Interviewer: A proline in a loop, beside the leucines of a helix, marks this site on an ABM domain-containing protein. The binder is a nanobody.

The target sequence is: MTTNQNTNQNTDGAGSDEPVALYGFLTPKDGHREQLRELLASLVEPSRSHRGSLVYRLQEQEDGRFFLYELWASRAELALHHGTAVLKDVLARLPEHLAGAPEAYEGRLVGE

The starting binder is: QLQLVESGGGLVQAGGSLRLSCTASGRGYTLGWFRQGPGKEREFVARISSDGGDTYYADSVKGRFTISRDNAKNTLYLQMNSLKSEDTAVYYCAATLWGSYPREDFFFSWGKGTRVTVSS

The two are predicted to dock like this:
Amino acid sequence: MTTNQNTNQNTDGAGSDEPVALYGFLTPKDGHREQLRELLASLVEPSRSHRGSLVYRLQEQEDGRFFLYELWASRAELALHHGTAVLKDVLARLPEHLAGAPEAYEGRLVGE
Amino acid sequence: QLQLVESGGGLVQAGGSLRLSCTASGRGYTLGWFRQGPGKEREFVARISSDGGDTYYADSVKGRFTISRDNAKNTLYLQMNSLKSEDTAVYYCAATLWGSYPREDFFFSWGKGTRVTVSS
């Protein structure tokens, strides 16, 4: 029997105690693929170790983009992650290696 | 660390205009303005893409405020016209990597704010 609580009065606002899924794509500038790979890879272990991190996957796509999938136990835990010095340092360095703004998407689990 | 510093706040009469500035210590970010009025939650005002080509405004300011940026100077602007008493707030400059996504929790760097007071 699942205890999935899909009951929700305001999915974004009321989702502060529900898991939140994020994913997106980061496109390197020409000649920056290795530097971007190294910078993004530096986030993987610290992020996976953060409280509330359920999934944190970095993939290099055939088309040369990087795909990042994150699942956090709650929006509150995600907000704490966004405040960490490690993430802020990486985010300050990312635009040097990006061809444009990353694509970002949010979703919620179905049938957990 | 990315640093953002707002300036240009002040006292202005209703119906007047004011221009806010924000200098950034880095390039390549989507930049936005948020504001927090007395006793209220911080709310989105406007954002502009890293290349300046895409802008988006909250309904409450659309047609009155114009966001722009000068990437040679790493400076973000908010031109505020036809000001109303409800525009009174501390205005914050903020940065994100994500393009069109206006959700506050994706903005990772914030200025300390500049106060705007609109008197009747």
């Amino acid at each position: 029997m699942t205890t999935n609580q899909n009951t929700n009065q305001n999915t974004d606002g009321a989702g502060s105690d529900e898991p939140v899924a994020l994913y997106g794509f980061l496109t390197p500038k020409d000649g920056h693929r290795e530097q971007l790979r190294e910078l993004l890879a530096s986030l993987v272990e610290p992020s996976r170790s953060h409280r509330g991190s359920l999934v944190y996957r970095l993939q290099e796509q055939e088309d040369g983009r990087f795909f990042l999938y994150e699942l956090w136990a709650s929006r509150a835990e995600l907000a704490l992650h966004h405040g960490t010095a490690v993430l802020k340092d990486v985010l300050a360095r990312l635009p040097e290696h990006l061809a444009g703004a990353p694509e970002a998407y949010e979703g919620r689990l179905v049938g957990e | 660390q990315l640093q953002l510093v707002e300036s240009g706040g002040g006292l202005v009469q209703a119906g007047g205009s004011l221009r806010l500035s924000c200098t950034a210590s880095g390039r390549g970010y989507t930049l936005g303005w948020f504001r927090q009025g007395p006793g209220k939650e911080r709310e989105f005002v406007a954002r502009i893409s890293s290349d300046g080509g895409d802008t988006y405004y909250a309904d409450s300011v659309k047609g009155r405020f114009t966001i722009s940026r000068d990437n040679a100077k790493n400076t973000l602007y908010l031109q505020m016209n036809s000001l109303k008493s409800e525009d009174t707030a501390v205005y914050y400059c903020a940065a994100t990597l994500w393009g069109s996504y206006p959700r506050e929790d994706f903005f990772f760097s914030w200025g300390k704010g500049t106060r705007v007071t609109v008197s009747s």

What does the binder touch?

Designer: Its L97 and W98 meet that proline, target P102, while Y29 and F108 lie against the helix around target L91. Numbering is sequential along each chain, not by an antibody scheme. Every structure and outcome here is computed, with nothing measured. Each mutant is compared with the parent, the best binder so far.

Interviewer: Binder L97 rests on target L91, L94, P95 and P102. How does L97I change affinity?

Designer: It is predicted to raise it greatly, and this mutant becomes the parent. Isoleucine keeps those partners except target L94, the pose shifts, and binder F108 reaches target A92. The branched shape may seat the loop better on this nonpolar patch.

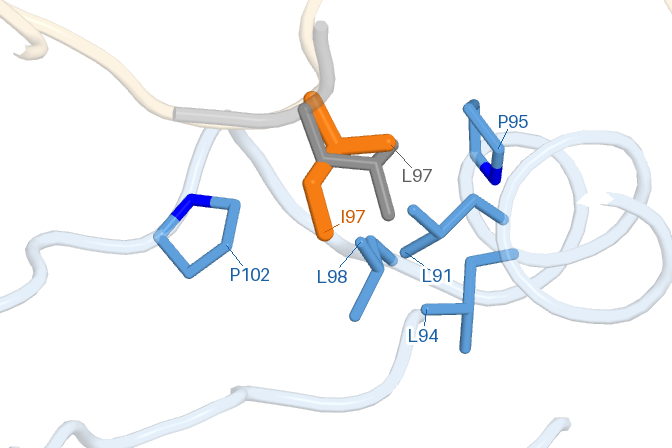
L97I with target L91, L94, P95 and P102, showing the old side chain in gray, the new in orange and target residues in blue. These views use one predicted model apiece and draw its polar contacts as dashes; the text goes by what most predictions agree on, which may be fewer bonds.

Interviewer: The binder's own P102 has no steady target contact. Does binding survive P102T intact?

Designer: No, predicted binding weakens. Threonine grazes target N6 and N8, and binder Y101 meets target A104. Losing proline's stiffness may cost something in this version of the loop.

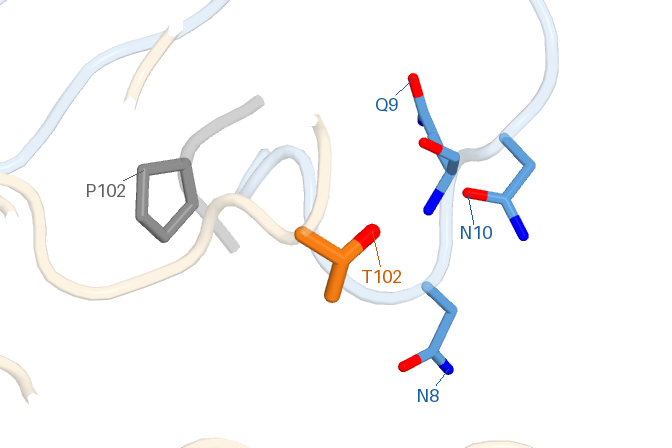
Binder P102T near target N8, Q9 and N10, with the old binder laid onto the new pose.

Interviewer: Binder G99 makes a backbone-to-backbone hydrogen bond with target P102. Does G99D improve, impair or maintain binding?

Designer: It is expected to impair it. Aspartate touches target A101, but the hydrogen bond disappears, perhaps because glycine allows a backbone shape that aspartate resists.

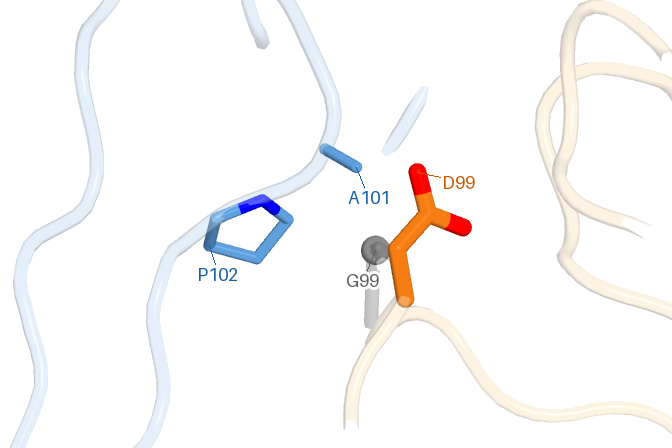
G99D with target A101 and P102.

Interviewer: The backbone of binder D105 hydrogen-bonds to target H82. After D105G, does the binder attach better?

Designer: No, it is modelled as attaching less well. That bond remains, but the pose moves and binder F106 leaves target H82. Glycine may make this stretch too flexible.

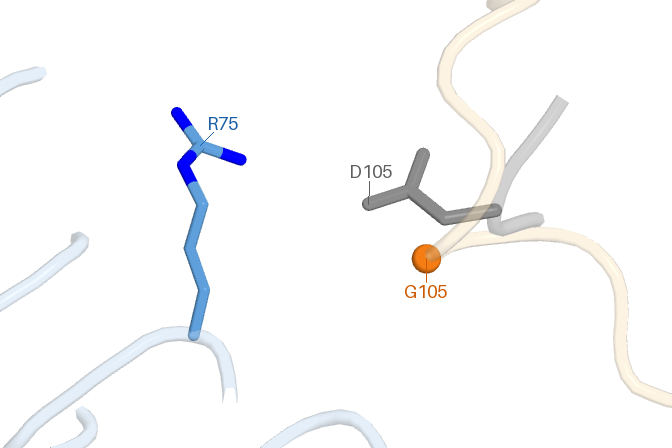
D105G with target R75.

Interviewer: Binder F108 lies against target K88, L91 and A92. What does F108Y do to affinity?

Designer: It lowers predicted affinity. Tyrosine keeps only target L91, and in the shifted pose binder Y29 no longer rests on target A92. The added hydroxyl probably fits poorly here.

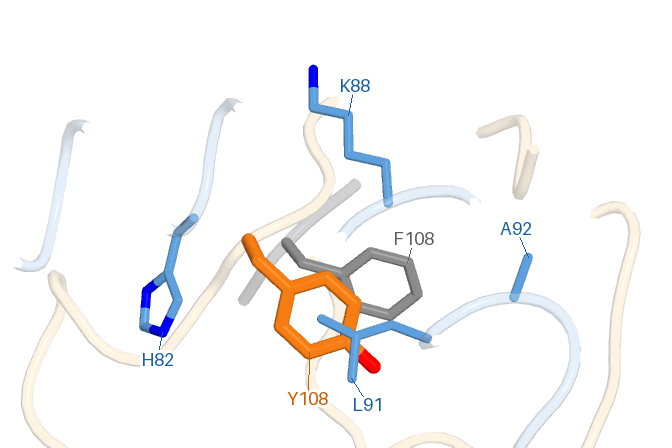
F108Y with target H82, K88, L91 and A92.

Interviewer: Back at binder G99, with its backbone bond to target P102, does binding hold up under G99I?

Designer: No, it is computed to weaken. The bond stays and isoleucine touches target A101 and E103. The pose shifts, with binder S100 and Y101 gaining contacts too, so contacts don't explain the loss. Taken with G99D, it suggests the loop prefers glycine.

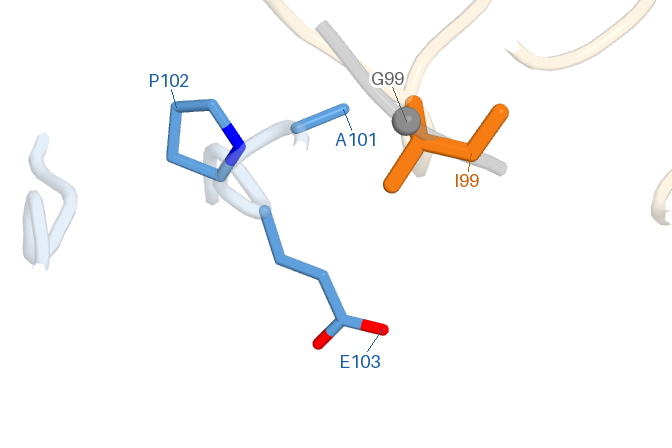
G99I with target A101, P102 and E103.

Interviewer: Binder S100 hydrogen-bonds to target E103. Estimate whether S100N improves, impairs or maintains binding.

Designer: It is predicted to improve it, making this the parent. In a shifted pose, asparagine lies along target E103 and hydrogen-bonds to the backbone of target A104. Its longer reach and amide group probably suit that exposed backbone.

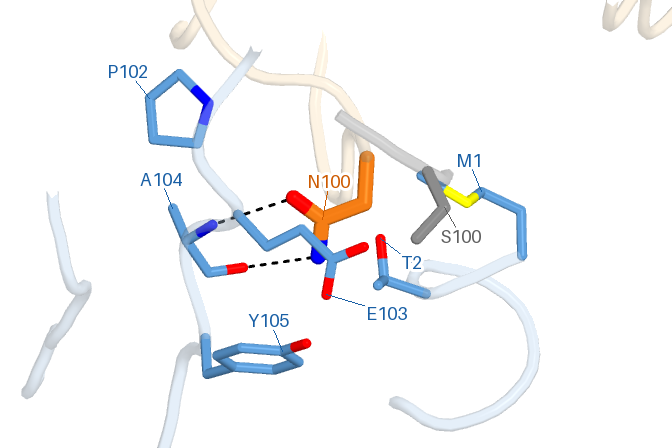
S100N with target P102, E103, A104 and Y105.

Interviewer: Binder D105 still bonds through its backbone to target H82. Is attachment better after D105N?

Designer: No, it is expected to be poorer. Asparagine keeps the bond and touches target A79, but binder R103 stops leaning on target R75. The negative charge may help those two arginines tolerate each other.

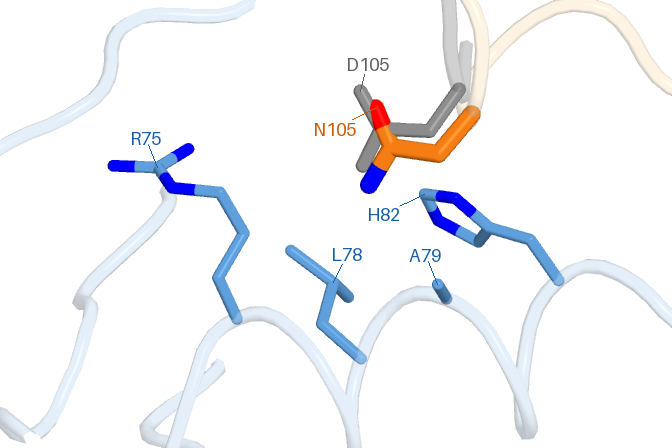
D105N with target R75, L78, A79 and H82.

Interviewer: Neither Y101 nor P102 of the parent steadily touches the target. How do Y101F and P102T together change affinity?

Designer: They raise predicted affinity, and both carry forward. Phenylalanine meets target A104, and threonine brushes target N6. As the pose shifts, binder I97 reaches target L94 and binder F106 reaches target E106, while binder Y29 loses its hydrogen bond to the backbone of target L91. P102T alone is unfavorable in an earlier parent, but neither substitution is isolated in this one, so the pair shares the credit.

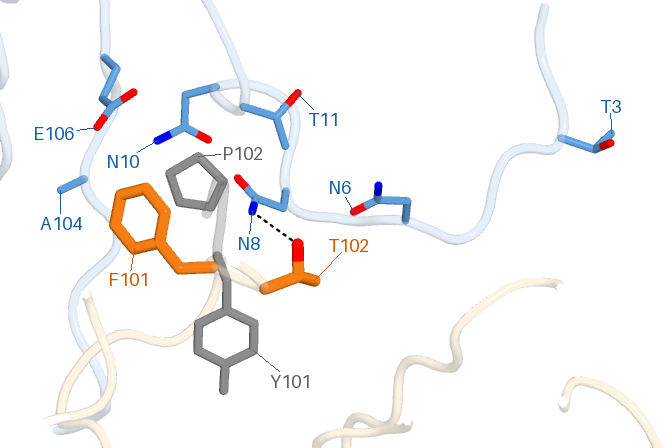
Y101F and P102T with target N6, N8, A104 and E106.

Interviewer: Binder D105 now touches target A79 and hydrogen-bonds to target H82 through both backbone and side chain. Does binding survive D105Y intact?

Designer: No, modelled binding weakens. Tyrosine hydrogen-bonds to target R75 and E106 and lies against target R75, L78 and A79. However, only the backbone bond to target H82 remains, and binder F106 leaves target E106. The new contacts apparently cannot replace a small, charged side chain.

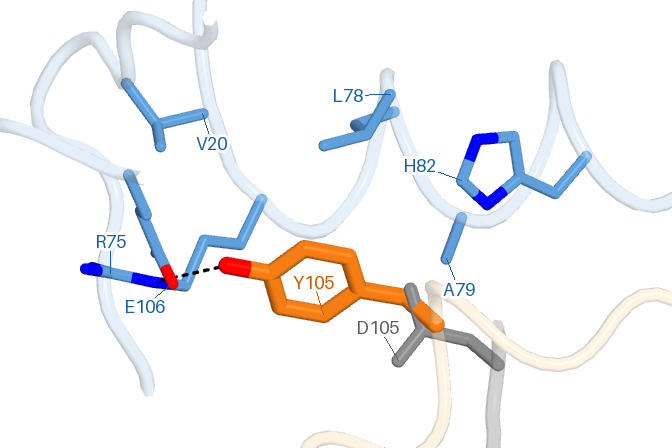
D105Y with target R75, L78, A79, H82 and E106.

Interviewer: Binder G28 just grazes target P95. Should G28A improve, impair or maintain binding?

Designer: It is predicted to impair it severely. Alanine presses against target P95 and the pose moves. There may be no room for even a methyl group, or the backbone may need glycine's freedom.

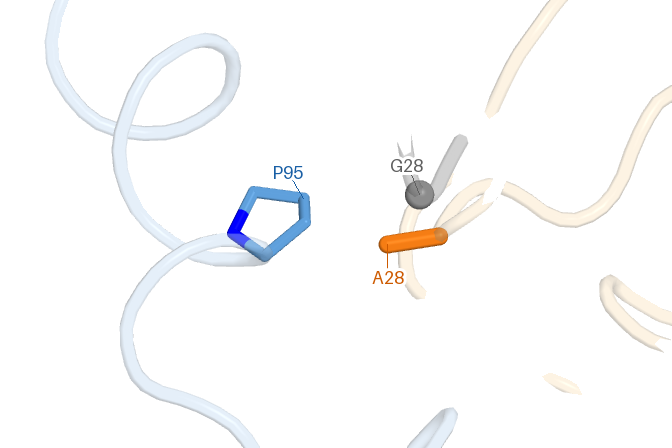
G28A with target P95.

Interviewer: Binder F108 covers target K88, L91 and A92. Does the F108S mutant attach better?

Designer: No, far less well in the prediction. Serine only skims target K88 and L91, though binder F101 picks up target Q5. Removing the ring probably leaves the helix's nonpolar surface uncovered.

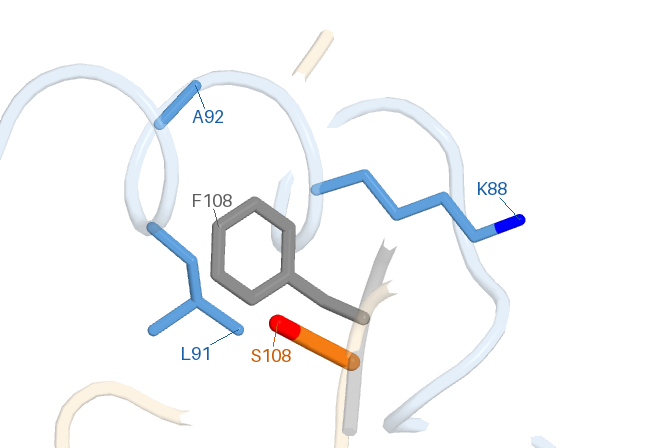
F108S with target K88, L91 and A92.

Interviewer: With that ring on the same residues, how does F108Y change affinity in the current parent?

Designer: Computed affinity falls sharply. Tyrosine sits against target H82 and L91, binder Y29 loses its packing with target A92, and binder D105 loses its side-chain bond to target H82. The hydroxyl seems to unsettle neighbors on both sides.

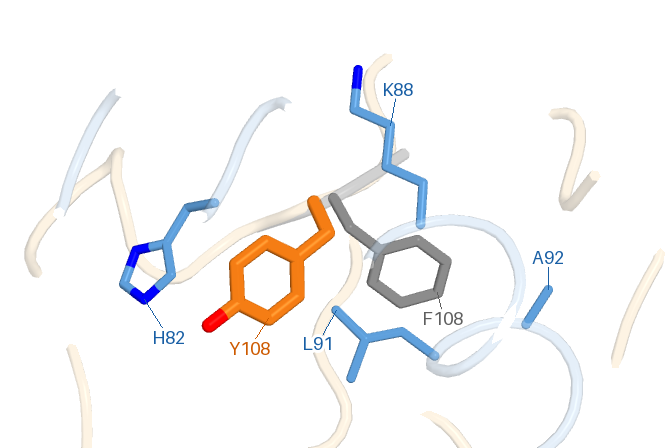
F108Y beside target H82, K88, L91 and A92.

Interviewer: Binder N100 engages target E103 and A104, and binder D105 engages target A79 and H82. Does binding withstand N100I with D105L?

Designer: No, it is expected to weaken greatly. The binder cannot be placed reliably, so its contacts are unknown. Both substitutions remove hydrogen-bonding side chains, a plausible cause, but their effects cannot be separated.

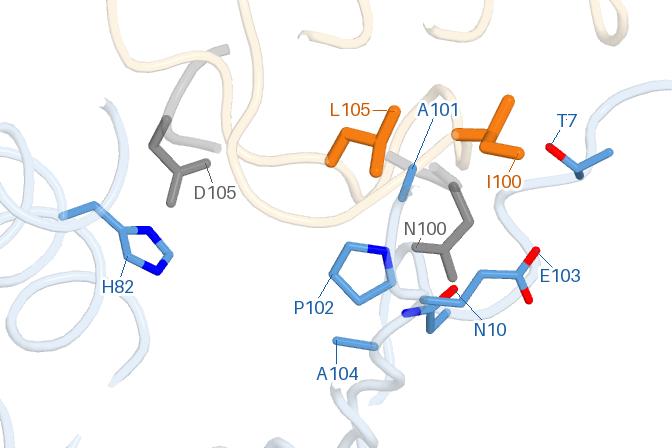
N100I and D105L laid onto the earlier design's pose, with target H82, E103 and A104.

Interviewer: Binder Y56 touches target N6, while binder N100 rests on target E103 and bonds to the backbone of target A104. Estimate the effect of Y56F with N100D.

Designer: Predicted binding is badly impaired. Phenylalanine meets target T7, and aspartate only brushes target A104 and the target's N-terminal stretch. Binder F101 gains target L22, but binder I97, W98 and G99 lose their links to target L94, E103 and P102, respectively. Repulsion between aspartate and target E103 is plausible, though Y56F may contribute.

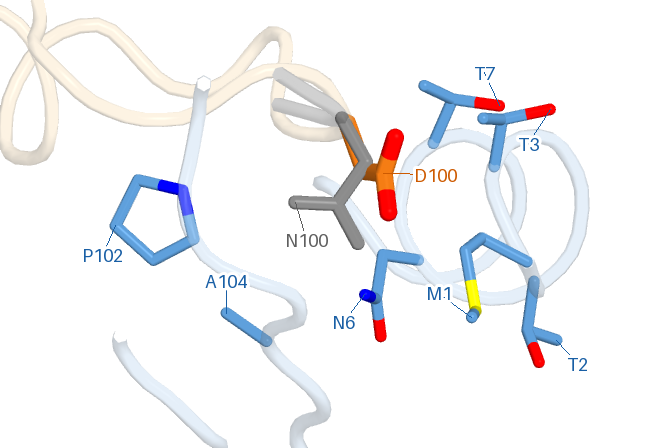
N100D with target M1, T2, T3, N6 and A104.

Interviewer: F108E replaces the binder's ring on target K88, L91 and A92. Does it attach better than before?

Designer: No, it is predicted to attach far less well, and no dependable placement emerges. Glutamate could in principle pair with target K88, but a charge against target L91 and A92 is probably too costly.

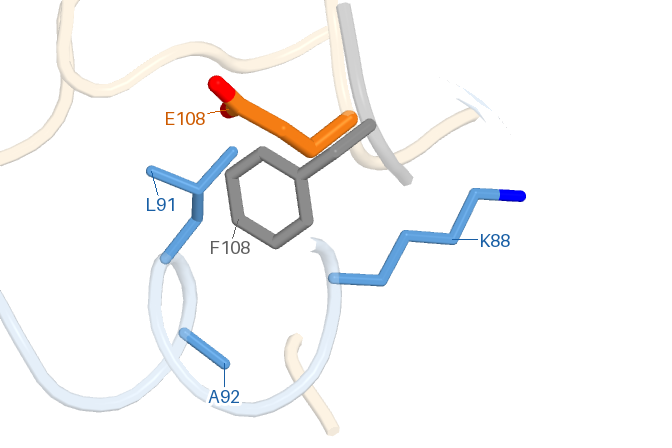
F108E with target K88, L91 and A92.

Interviewer: Binder F101 rests on target A104. How does F101T change affinity?

Designer: It raises modelled affinity, and this mutant becomes the parent. Threonine has no steady partner on the target. The pose shifts, and target E106 loses both its salt bridge with binder R103 and its contact with binder F106. The contacts don't explain the gain.

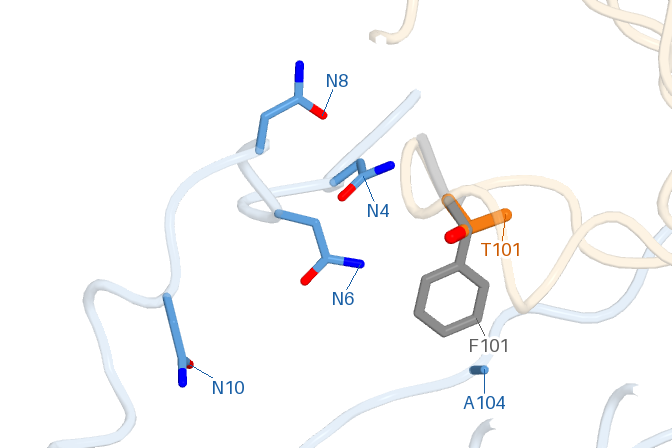
F101T with target N4, N6, N8, N10 and A104.

Interviewer: Binder W98 spans target P102, E103 and A104. Does binding survive W98Q intact?

Designer: No, predicted binding weakens greatly. Glutamine makes only glancing contact with target A101, P102 and A104. It probably cannot replace the broad, flat surface that tryptophan lays over this loop.

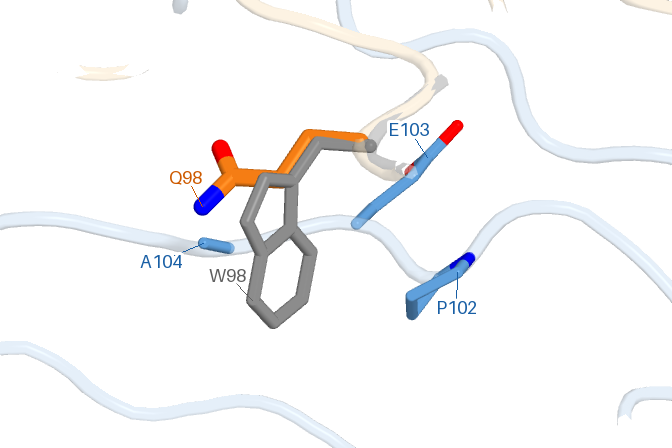
W98Q with target P102, E103 and A104.

Interviewer: Which design ranks best overall?

Designer: The one carrying L97I, S100N, Y101T and P102T relative to the start. Its predicted binding is far better than the starting binder's, and its interface is modelled with confidence.

Its sequence is: QLQLVESGGGLVQAGGSLRLSCTASGRGYTLGWFRQGPGKEREFVARISSDGGDTYYADSVKGRFTISRDNAKNTLYLQMNSLKSEDTAVYYCAATIWGNTTREDFFFSWGKGTRVTVSS

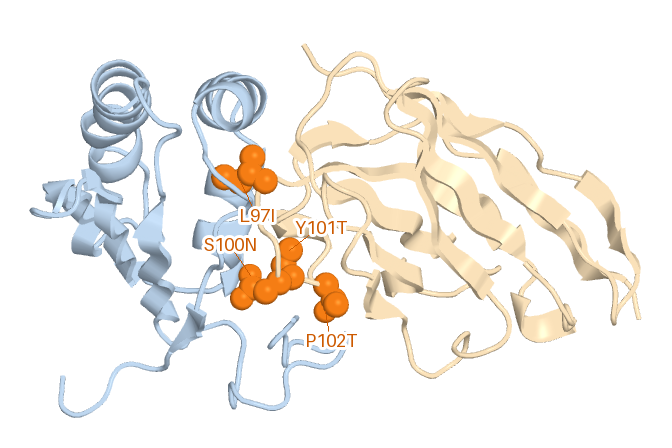
The whole final complex, with the target pale blue, the binder pale orange and side chains that differ from the start as orange spheres.

Interviewer: What does this target want from a binder?

Designer: The predictions favor nonpolar cover for the helix around target L91 and the loop around target P102. The binder supplies it with isoleucine over leucine at 97, tryptophan at 98 and phenylalanine at 108, supported by Y29 and F106. They also favor compact polar partners: binder N100 for the backbone of target A104, and binder D105 for target H82. At binder 101, threonine is preferred to phenylalanine, while threonine at 102 is supported only in combination.

The predictions argue against adding side chains at binder G28 or G99, trading W98 for glutamine, replacing D105 with a neutral residue, or making F108 more polar, even by a hydroxyl. Extra contacts alone do not guarantee stronger predicted binding.